# Tuning a minibinder against a transketolase central region

The target is the central region of a transketolase from the Patescibacteria group.

Target sequence: MFEIGKAEVFWESKNPQASIVAAGPLLFEALLAAKDLEKTEIEIEVVNSATIKPLDERLIIASAKKTGAVVTVEEHQINGGLGGAVSEILARNFPVPMEFIGMPDSFGESGTPDELLEKYHMKAKDIIGAVRKVISRKSNA

The starting design is a 69-residue minibinder: SEELSEEERRRAEEALERARALLEIIRDNDEGSGSRVKNPQRVLEEFLRYPKQNFPPPFDELERIIRSQ

Predicted complex (target, then binder):
């Protein structure tokens, strides 16, 4: 059942090493990334955030506490979008290493949606890279 | 007859491969294979919310077929 300000876990694991908080159609790149990460024995949690305003702060904080690292995934610009909102919540409540997949501020280029996703590194392979990076940052803390 | 451009055909093939991969992930979960999709029905419902991205022409009919499952 859809509720405003509610998020939902779409992919769960017994011992997740990182969380992905995703919104919009890139959610499915995140699910594909989760499946591929299993091949290398990396488990993750994928949270679908149906709304950016308001966010489900309790679920997002709980996921971050469980996993210790967060990657946000969105099709829109990171600034003023999901990545910014999640980072503000976590910085105040339970800071963890974070990586961000989303459109950079240099918008204005033309191309198909898939060409832009590839150019700005927003495919499943790029999400996998961000997950590996954020996990490595946990062990350096 | 009208044919898809090479670029349109490539995009349609990529969308189909993505849909097929997601359906396989959901199917493995239903068969108790150890898949980690928590609620497969919710994943399908969310997938259907983005038809332009997930079902570009000529795959409008594929959306209907998936909804009938």
């Amino acid at each position: 059942m859809f509720e405003i300000g509610k998020a939902e876990v779409f992919w769960e694991s017994k011992n997740p090493q990182a969380s992905i908080v995703a919104a919009g159609p890139l959610l499915f790149e995140a699910l594909l990334a989760a499946k591929d990460l299993e091949k290398t024995e990396i488990e993750i949690e994928v949270v679908n955030s149906a709304t950016i305003k308001p966010l489900d702060e309790r679920l997002i904080i709980a996921s971050a506490k469980k996993t210790g690292a967060v990657v946000t995934v969105e099709e829109h610009q990171i600034n003023g979008g999901l990545g910014g909102a999640v980072s503000e919540i976590l910085a105040r409540n339970f800071p963890v290493p974070m990586e961000f997949i989303g459109m950079p501020d240099s918008f204005g280029e033309s191309g198909t949606p898939d060409e832009l996703l590839e150019k700005y590194h927003m495919k499943a392979k790029d999400i996998i890279g961000a997950v590996r990076k954020v996990i490595s940052r946990k062990s350096n803390a | 007859s009208e044919e898809l451009s090479e670029e349109e055909r490539r995009r349609a093939e990529e969308a189909l491969e993505r849909a097929r991969a997601l359906l396989e992930i959901i199917r493995d979960n239903d068969e108790g294979s150890g898949s980690r999709v928590k609620n497969p029905q919710r994943v399908l419902e969310e997938f259907l919310r983005y038809p332009k991205q997930n079902f570009p022409p000529p795959f409008d009919e594929l959306e209907r077929i998936i909804r009938s499952q």

Its first helix sets Arg18, Leu22 and Ile25 against target Glu29, Phe28 and Lys35, respectively. A short strand and loop, Arg36 to Lys38, pair backbone to backbone with target Phe10 and Glu12. The second helix and the following loop cover target Phe10, Pro25, Leu27 and Phe28.

All structures and binding effects here are computed rather than measured, and could be mistaken. Each round mutates the parent, meaning the best design so far. Residues belong to the binder unless labelled as the target's.

## Round 1: Gly34 to arginine, Val37 to methionine

With arginine in place of Gly34 and methionine in place of Val37, predicted binding improves greatly. Gly34, in the loop before the strand, has no steady contact, whereas arginine makes a backbone hydrogen bond with target Lys14 and a salt bridge with target Glu43. Met37 touches target Trp11, as valine does, and Ser35 gains hydrogen bonds to target Trp11 and Glu38. The pairing seems to lengthen, though the mutations' shares cannot be separated. Both carry forward.

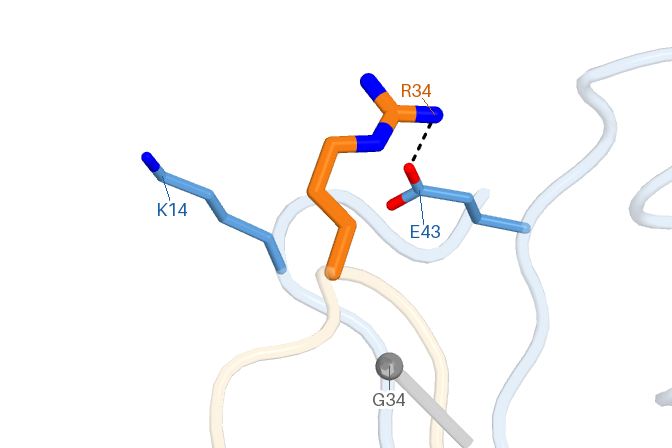
Arginine in place of Gly34 near target Lys14 and Glu43, with the old side chain gray, the new orange and target residues blue. Throughout, dashed lines are the polar contacts of just the one model drawn; a bond that most other predictions lack is treated as absent in the text.

## Round 2: Arg42 to leucine, Phe47 to methionine

The second helix takes leucine in place of Arg42 and methionine in place of Phe47. The predicted outcome is a large loss of affinity. Leucine still touches target Phe10 but cannot bridge to target Glu8. Methionine reaches target Leu27 and Phe28, without a ring to lay against the latter. Ser35 also loses hydrogen bonds. Either mutation could be responsible, and the parent stays.

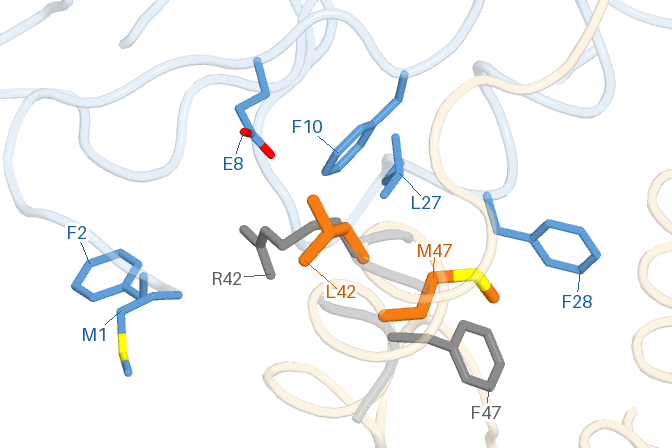
Leu42 and Met47 replacing arginine and phenylalanine, near target Glu8, Phe10, Leu27 and Phe28.

## Round 3: Ser35 to glutamine, Gln53 to leucine

Here we examine glutamine in place of Ser35 and leucine in place of Gln53. Modelled binding is sharply diminished. Ser35, on the strand, hydrogen-bonds to target Trp11, Ser13 and Glu38; glutamine holds none of them, and Arg34 lets go too. Leu53 keeps target Pro25 and adds Pro113 and Leu117, but the pair still fails to displace the parent.

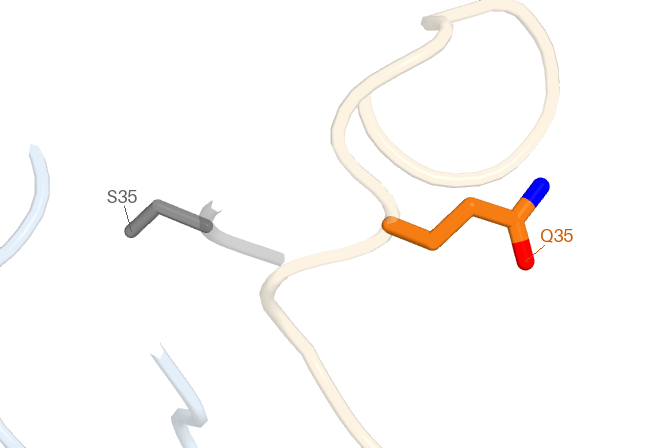
Glutamine in place of Ser35, with no target residue close enough to draw.

## Round 4: Arg36 to methionine, Val43 to phenylalanine

Binding is predicted to deteriorate badly with methionine in place of Arg36 and phenylalanine in place of Val43. Met36 keeps the backbone bond to target Glu12 but loses the salt bridge. Phe43 adds target Leu27 and Phe28 to valine's Phe10 and Leu31, while Ile25 leaves target Trp11. The ring may crowd the interface, though it is not tested alone.

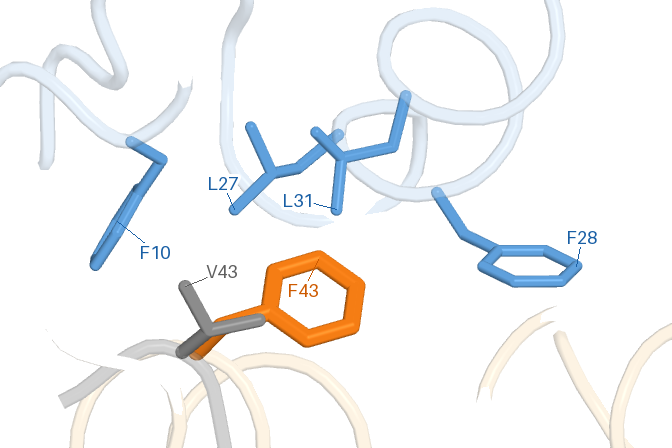
Phenylalanine in place of Val43 among target Phe10, Leu27, Phe28 and Leu31.

## Round 5: Ser35 to arginine, Glu45 to tryptophan

For arginine in place of Ser35 with tryptophan in place of Glu45, the prediction is much weaker affinity. Position 45, on the second helix, has no steady contact either way. Arg35 only grazes target Glu12, and Arg34 loses target Lys14. As in round 3, a longer side chain undoes serine's hydrogen bonds, suggesting a site with little room.

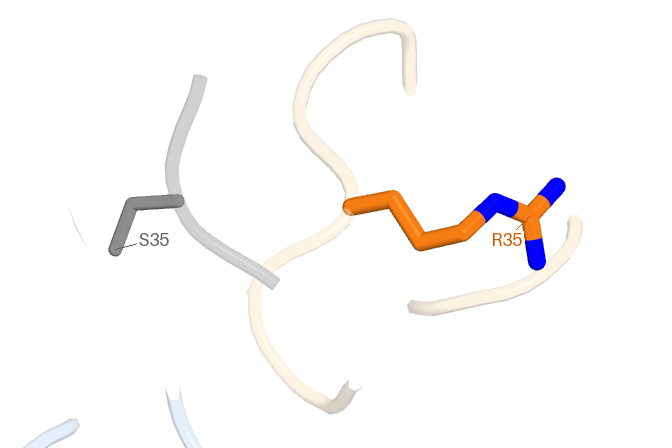
Arginine in place of Ser35, with no target residue within drawing range.

## Round 6: Met37 to phenylalanine, Glu46 to phenylalanine

This round tests phenylalanine in place of both Met37 and Glu46. Predicted binding is greatly reduced. Phe37 keeps target Trp11 and adds Leu31. Phe46, on the second helix, keeps target Phe10 but trades Phe28 for Gly24, Leu27 and Asn48. Ser35 loses hydrogen bonds and Ile25 loses target Trp11, so the added bulk may unseat the neighbours.

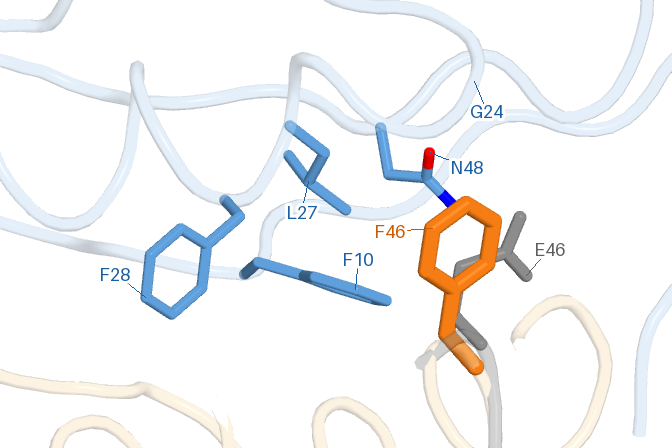
Phenylalanine in place of Glu46 near target Phe10, Gly24, Leu27, Phe28 and Asn48.

## Round 7: Arg34 to serine, Val43 to leucine

With serine in place of Arg34 and leucine in place of Val43, modelled binding deteriorates severely. No reliable pose emerges, so the new contacts are unknown. Serine cannot supply arginine's salt bridge to target Glu43, and leucine may overfill valine's spot by target Phe10 and Leu31.

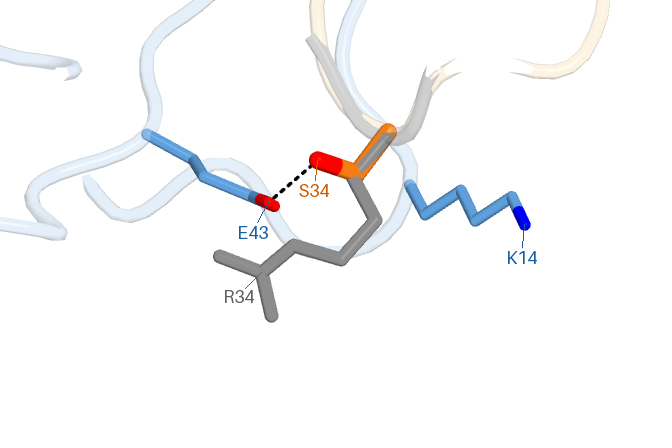
Serine in place of Arg34, shown with target Lys14 and Glu43.

## Round 8: Arg42 to asparagine

Next comes asparagine in place of Arg42, with little predicted change in affinity. A hydrogen bond replaces the salt bridge to target Glu8, contact with target Phe10 remains, and Asn39 also bonds to that glutamate. A neutral polar partner apparently suffices, though the parent keeps arginine.

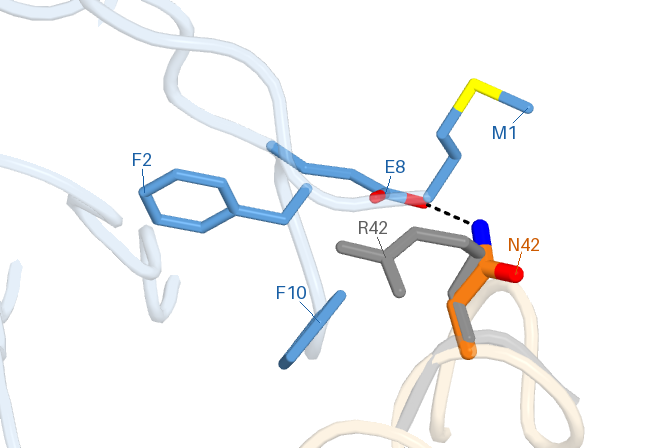
Asparagine in place of Arg42 beside target Glu8 and Phe10.

## Round 9: Ala21 to tyrosine

Here the mutation is tyrosine in place of Ala21. Computed binding is essentially unaffected. Alanine, on the first helix, just brushes target Leu32; tyrosine lies against target Leu32 and Lys35 and hydrogen-bonds to target Asp36. The contacts do not explain why this brings no gain, and alanine stays.

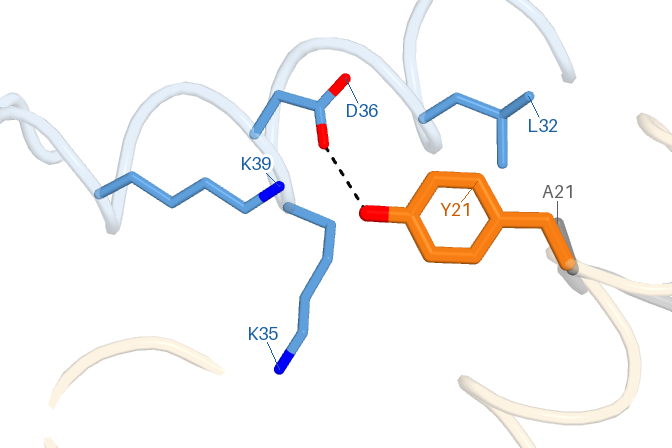
Tyrosine in place of Ala21 near target Leu32, Lys35, Asp36 and Lys39.

## Round 10: Arg36 to leucine, Lys38 to histidine

Predicted binding falls steeply with leucine in place of Arg36 and histidine in place of Lys38. Both original residues pair with the target's backbone and form salt bridges to its Glu12. The mutant removes both charges and cannot be placed with confidence, leaving the cause uncertain.

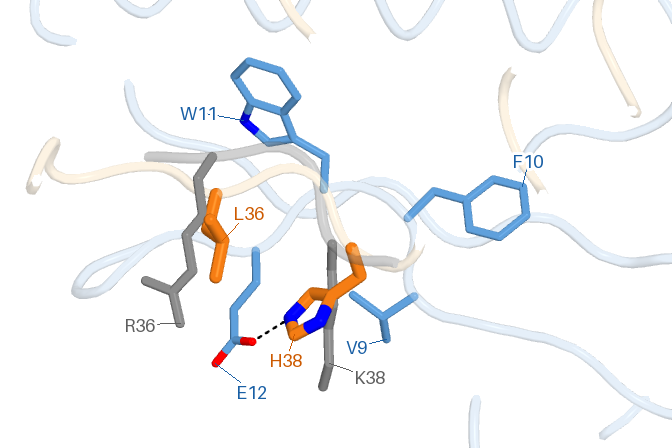
Leu36 and His38 replacing arginine and lysine, with target Val9, Phe10, Trp11 and Glu12.

## Round 11: Arg36 to leucine, Tyr50 to lysine

Leucine in place of Arg36 now comes with lysine in place of Tyr50. The predicted result is a major loss of affinity, again without a trustworthy pose. Tyrosine's ring covers target Gly24, Pro25 and Phe28, a nonpolar patch probably ill suited to lysine. Leu36 is common to both unplaced designs in rounds 10 and 11, which is suggestive but not decisive.

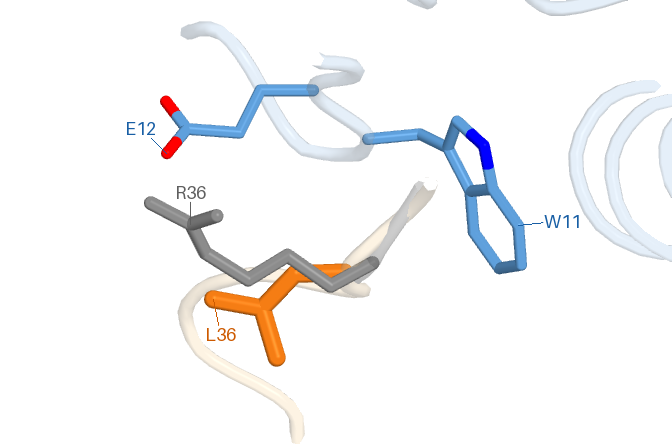
Leucine in place of Arg36, shown with target Trp11 and Glu12.

## Round 12: Arg34 to isoleucine

We now look at isoleucine in place of Arg34. Binding is expected to be far weaker. Isoleucine only skims target Trp11, giving up the bonds to target Lys14 and Glu43, and Ser35 loses its hydrogen bonds too. This single mutation shows that Arg34 matters in the model, probably by holding the end of the strand down.

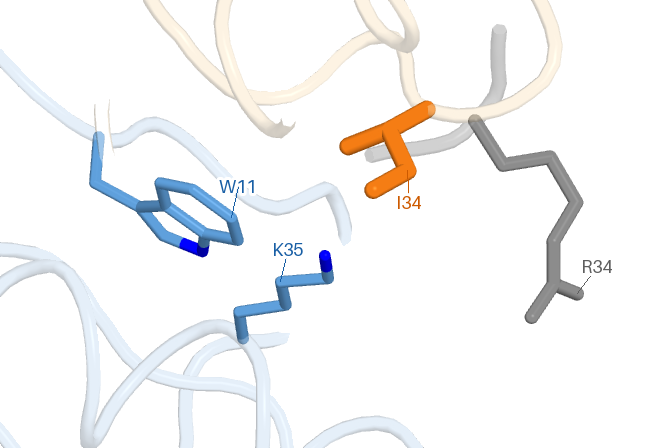
Isoleucine in place of Arg34 near target Trp11 and Lys35.

## Round 13: Lys38 to valine

With valine in place of Lys38, predicted binding improves. Valine forfeits the salt bridge to target Glu12 but keeps the backbone bond to target Phe10 and contacts with target Val9 through Glu12, now including Trp11. Arg18 also settles against target Glu29 and Leu32. Branching near the backbone favors an extended chain, which may steady the pairing. This design becomes the parent.

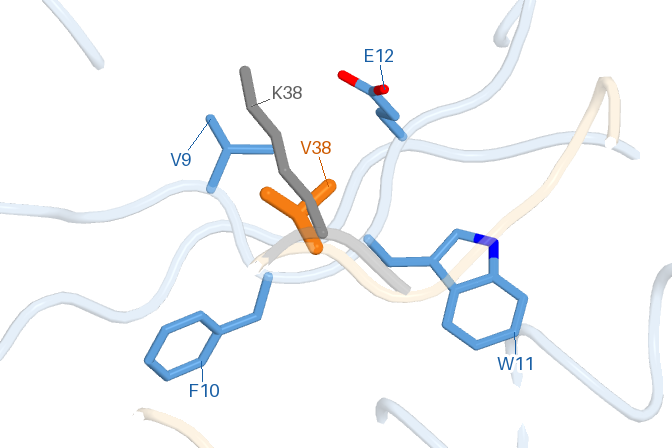
Valine in place of Lys38 along target Val9, Phe10, Trp11 and Glu12.

## Round 14: Phe47 to serine

For serine in place of Phe47, the calculation gives a large drop in affinity. Phenylalanine rests against target Phe28, whereas serine makes no steady contact, and Ser35 loses hydrogen bonds as well. Together with round 2, this suggests that the ring helps seat the second helix.

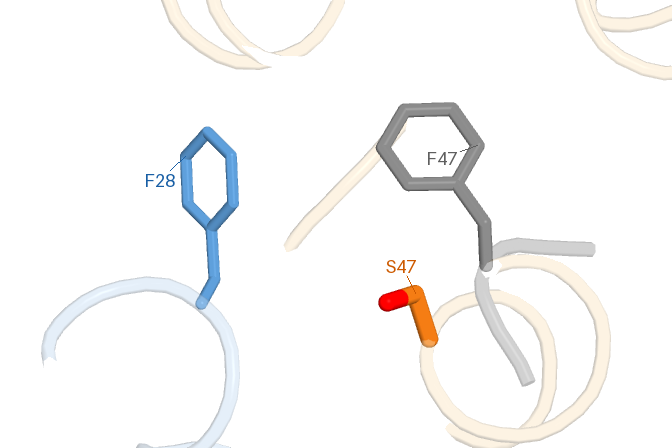
Serine in place of Phe47 near target Phe28.

## Round 15: Glu7 to arginine

Here we consider arginine in place of Glu7. Modelled binding hardly moves. The mutation removes a like-charge approach to target Glu118, but arginine only grazes that residue and target Glu115. This end of the first helix may be too exposed to matter, and the parent stands.

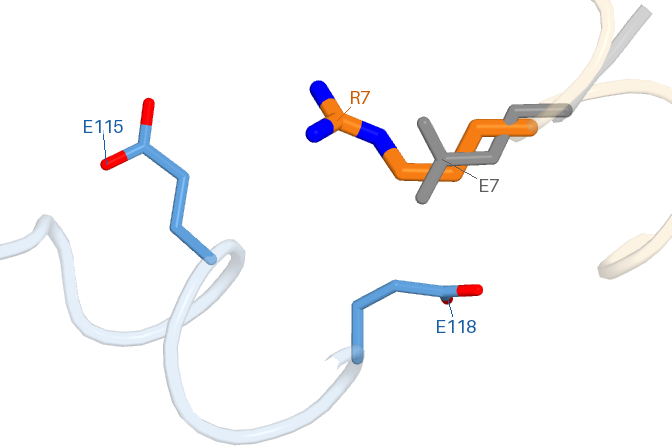
Arginine in place of Glu7 near target Glu115 and Glu118.

## Round 16: Glu14 to arginine

Predicted binding remains comparable with arginine in place of Glu14. Glutamate, on the first helix, hydrogen-bonds to target His121 and bridges to target Lys123; arginine merely touches the histidine. Those polar bonds seem to add little, and the mutation is not kept.

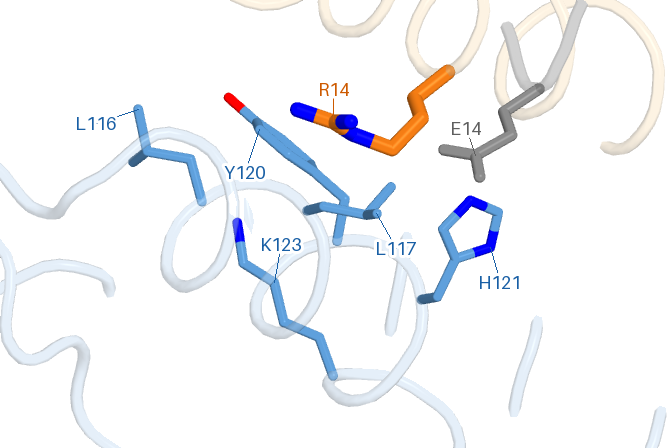
Arginine in place of Glu14 near target Tyr120, His121 and Lys123.

## Round 17: Glu46 to phenylalanine

Phenylalanine in place of Glu46 is now tried alone. The predicted outcome is a loss of affinity. Glutamate touches target Phe10 and Phe28, despite the like charge of target Glu8 nearby. The ring instead meets target Phe2, Gly24, Leu27 and Asn48, and the pose shifts, separating Val43 from target Leu31. Fit appears to outweigh the relieved repulsion.

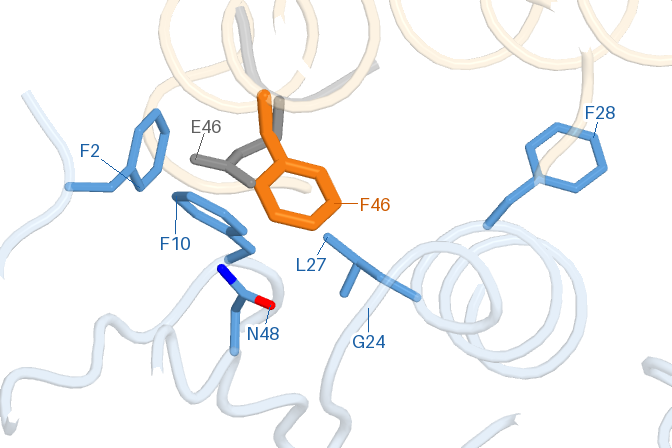
Phenylalanine in place of Glu46 among target Phe2, Phe10, Leu27, Phe28 and Asn48.

## Round 18: Ile25 to tyrosine

The mutation examined here is tyrosine in place of Ile25. Computed binding is strongly diminished. Isoleucine nestles among target Trp11, Leu32 and Lys35, while tyrosine retains only the lysine. The binder shifts and Arg18 loses its salt bridge to target Glu29, so the ring is probably too large.

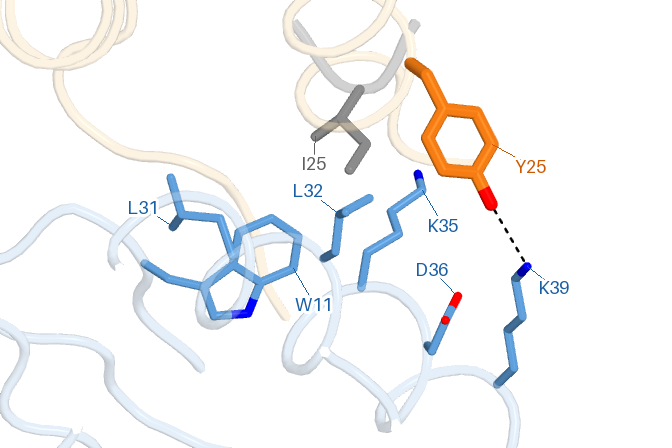
Tyrosine in place of Ile25 near target Trp11, Leu31, Leu32 and Lys35.

## Round 19: Arg36 to asparagine

With asparagine in place of Arg36, predicted binding stays about level. Asparagine keeps the backbone bond and contact with target Glu12, losing the salt bridge. That bridge therefore looks dispensable, and its loss alone is unlikely to explain the methionine and leucine designs. The parent is retained.

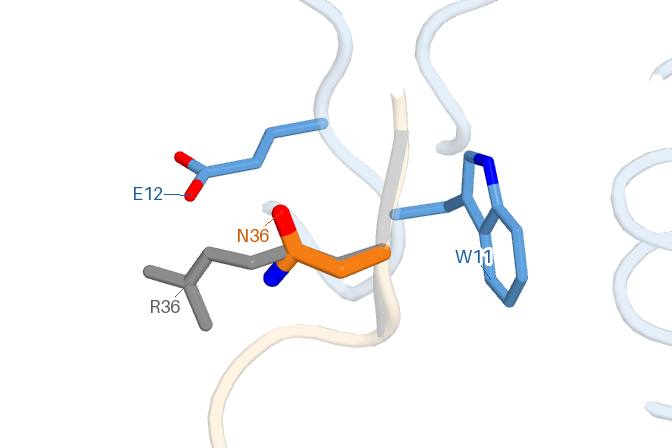
Asparagine in place of Arg36 beside target Trp11 and Glu12.

## What this target wants from a binder

The best design is the one from round 13, carrying Arg34, Met37 and Val38, and it is predicted to bind far better than the start.

Final sequence: SEELSEEERRRAEEALERARALLEIIRDNDEGSRSRMVNPQRVLEEFLRYPKQNFPPPFDELERIIRSQ

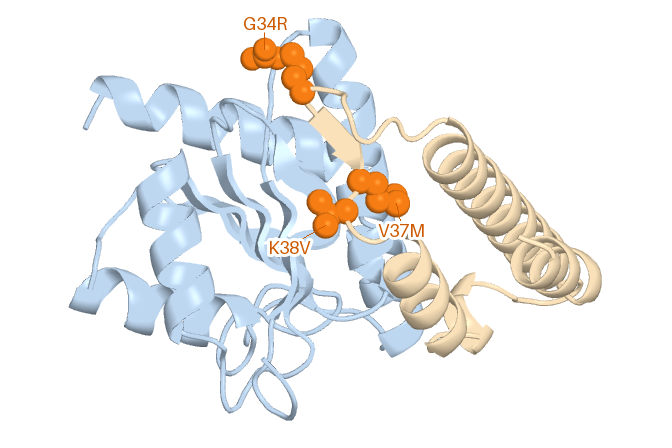
The final complex, with the target pale blue, the binder pale orange and side chains that differ from the start as orange spheres.

The predictions favor backbone pairing along target Phe10 to Lys14. They prefer arginine at 34 to reach target Glu43, a small hydrogen-bonding serine at 35 and valine at 38. Polar residues work at 36 and 42, with asparagine matching arginine. Methionine at 37 sits well against target Trp11, though its own contribution is untested.

On the target's nonpolar face, they favor compact Ile25 and Val43, Glu46 left as it is, and rings at 47 and 50 against target Phe28. The evidence for 43 and 50, as for 35, comes only from paired mutations. Positions 7, 14 and 21 tolerate the changes tried without gaining from them.

The models argue against rings at 25 or 46, serine at 47, isoleucine at 34 and, less certainly, long side chains at 35 or nonpolar ones at 36. Many of the designs predicted to be weaker disturb Arg34 or Ser35, even from a distance, so check that pair before counting any new contact as a gain.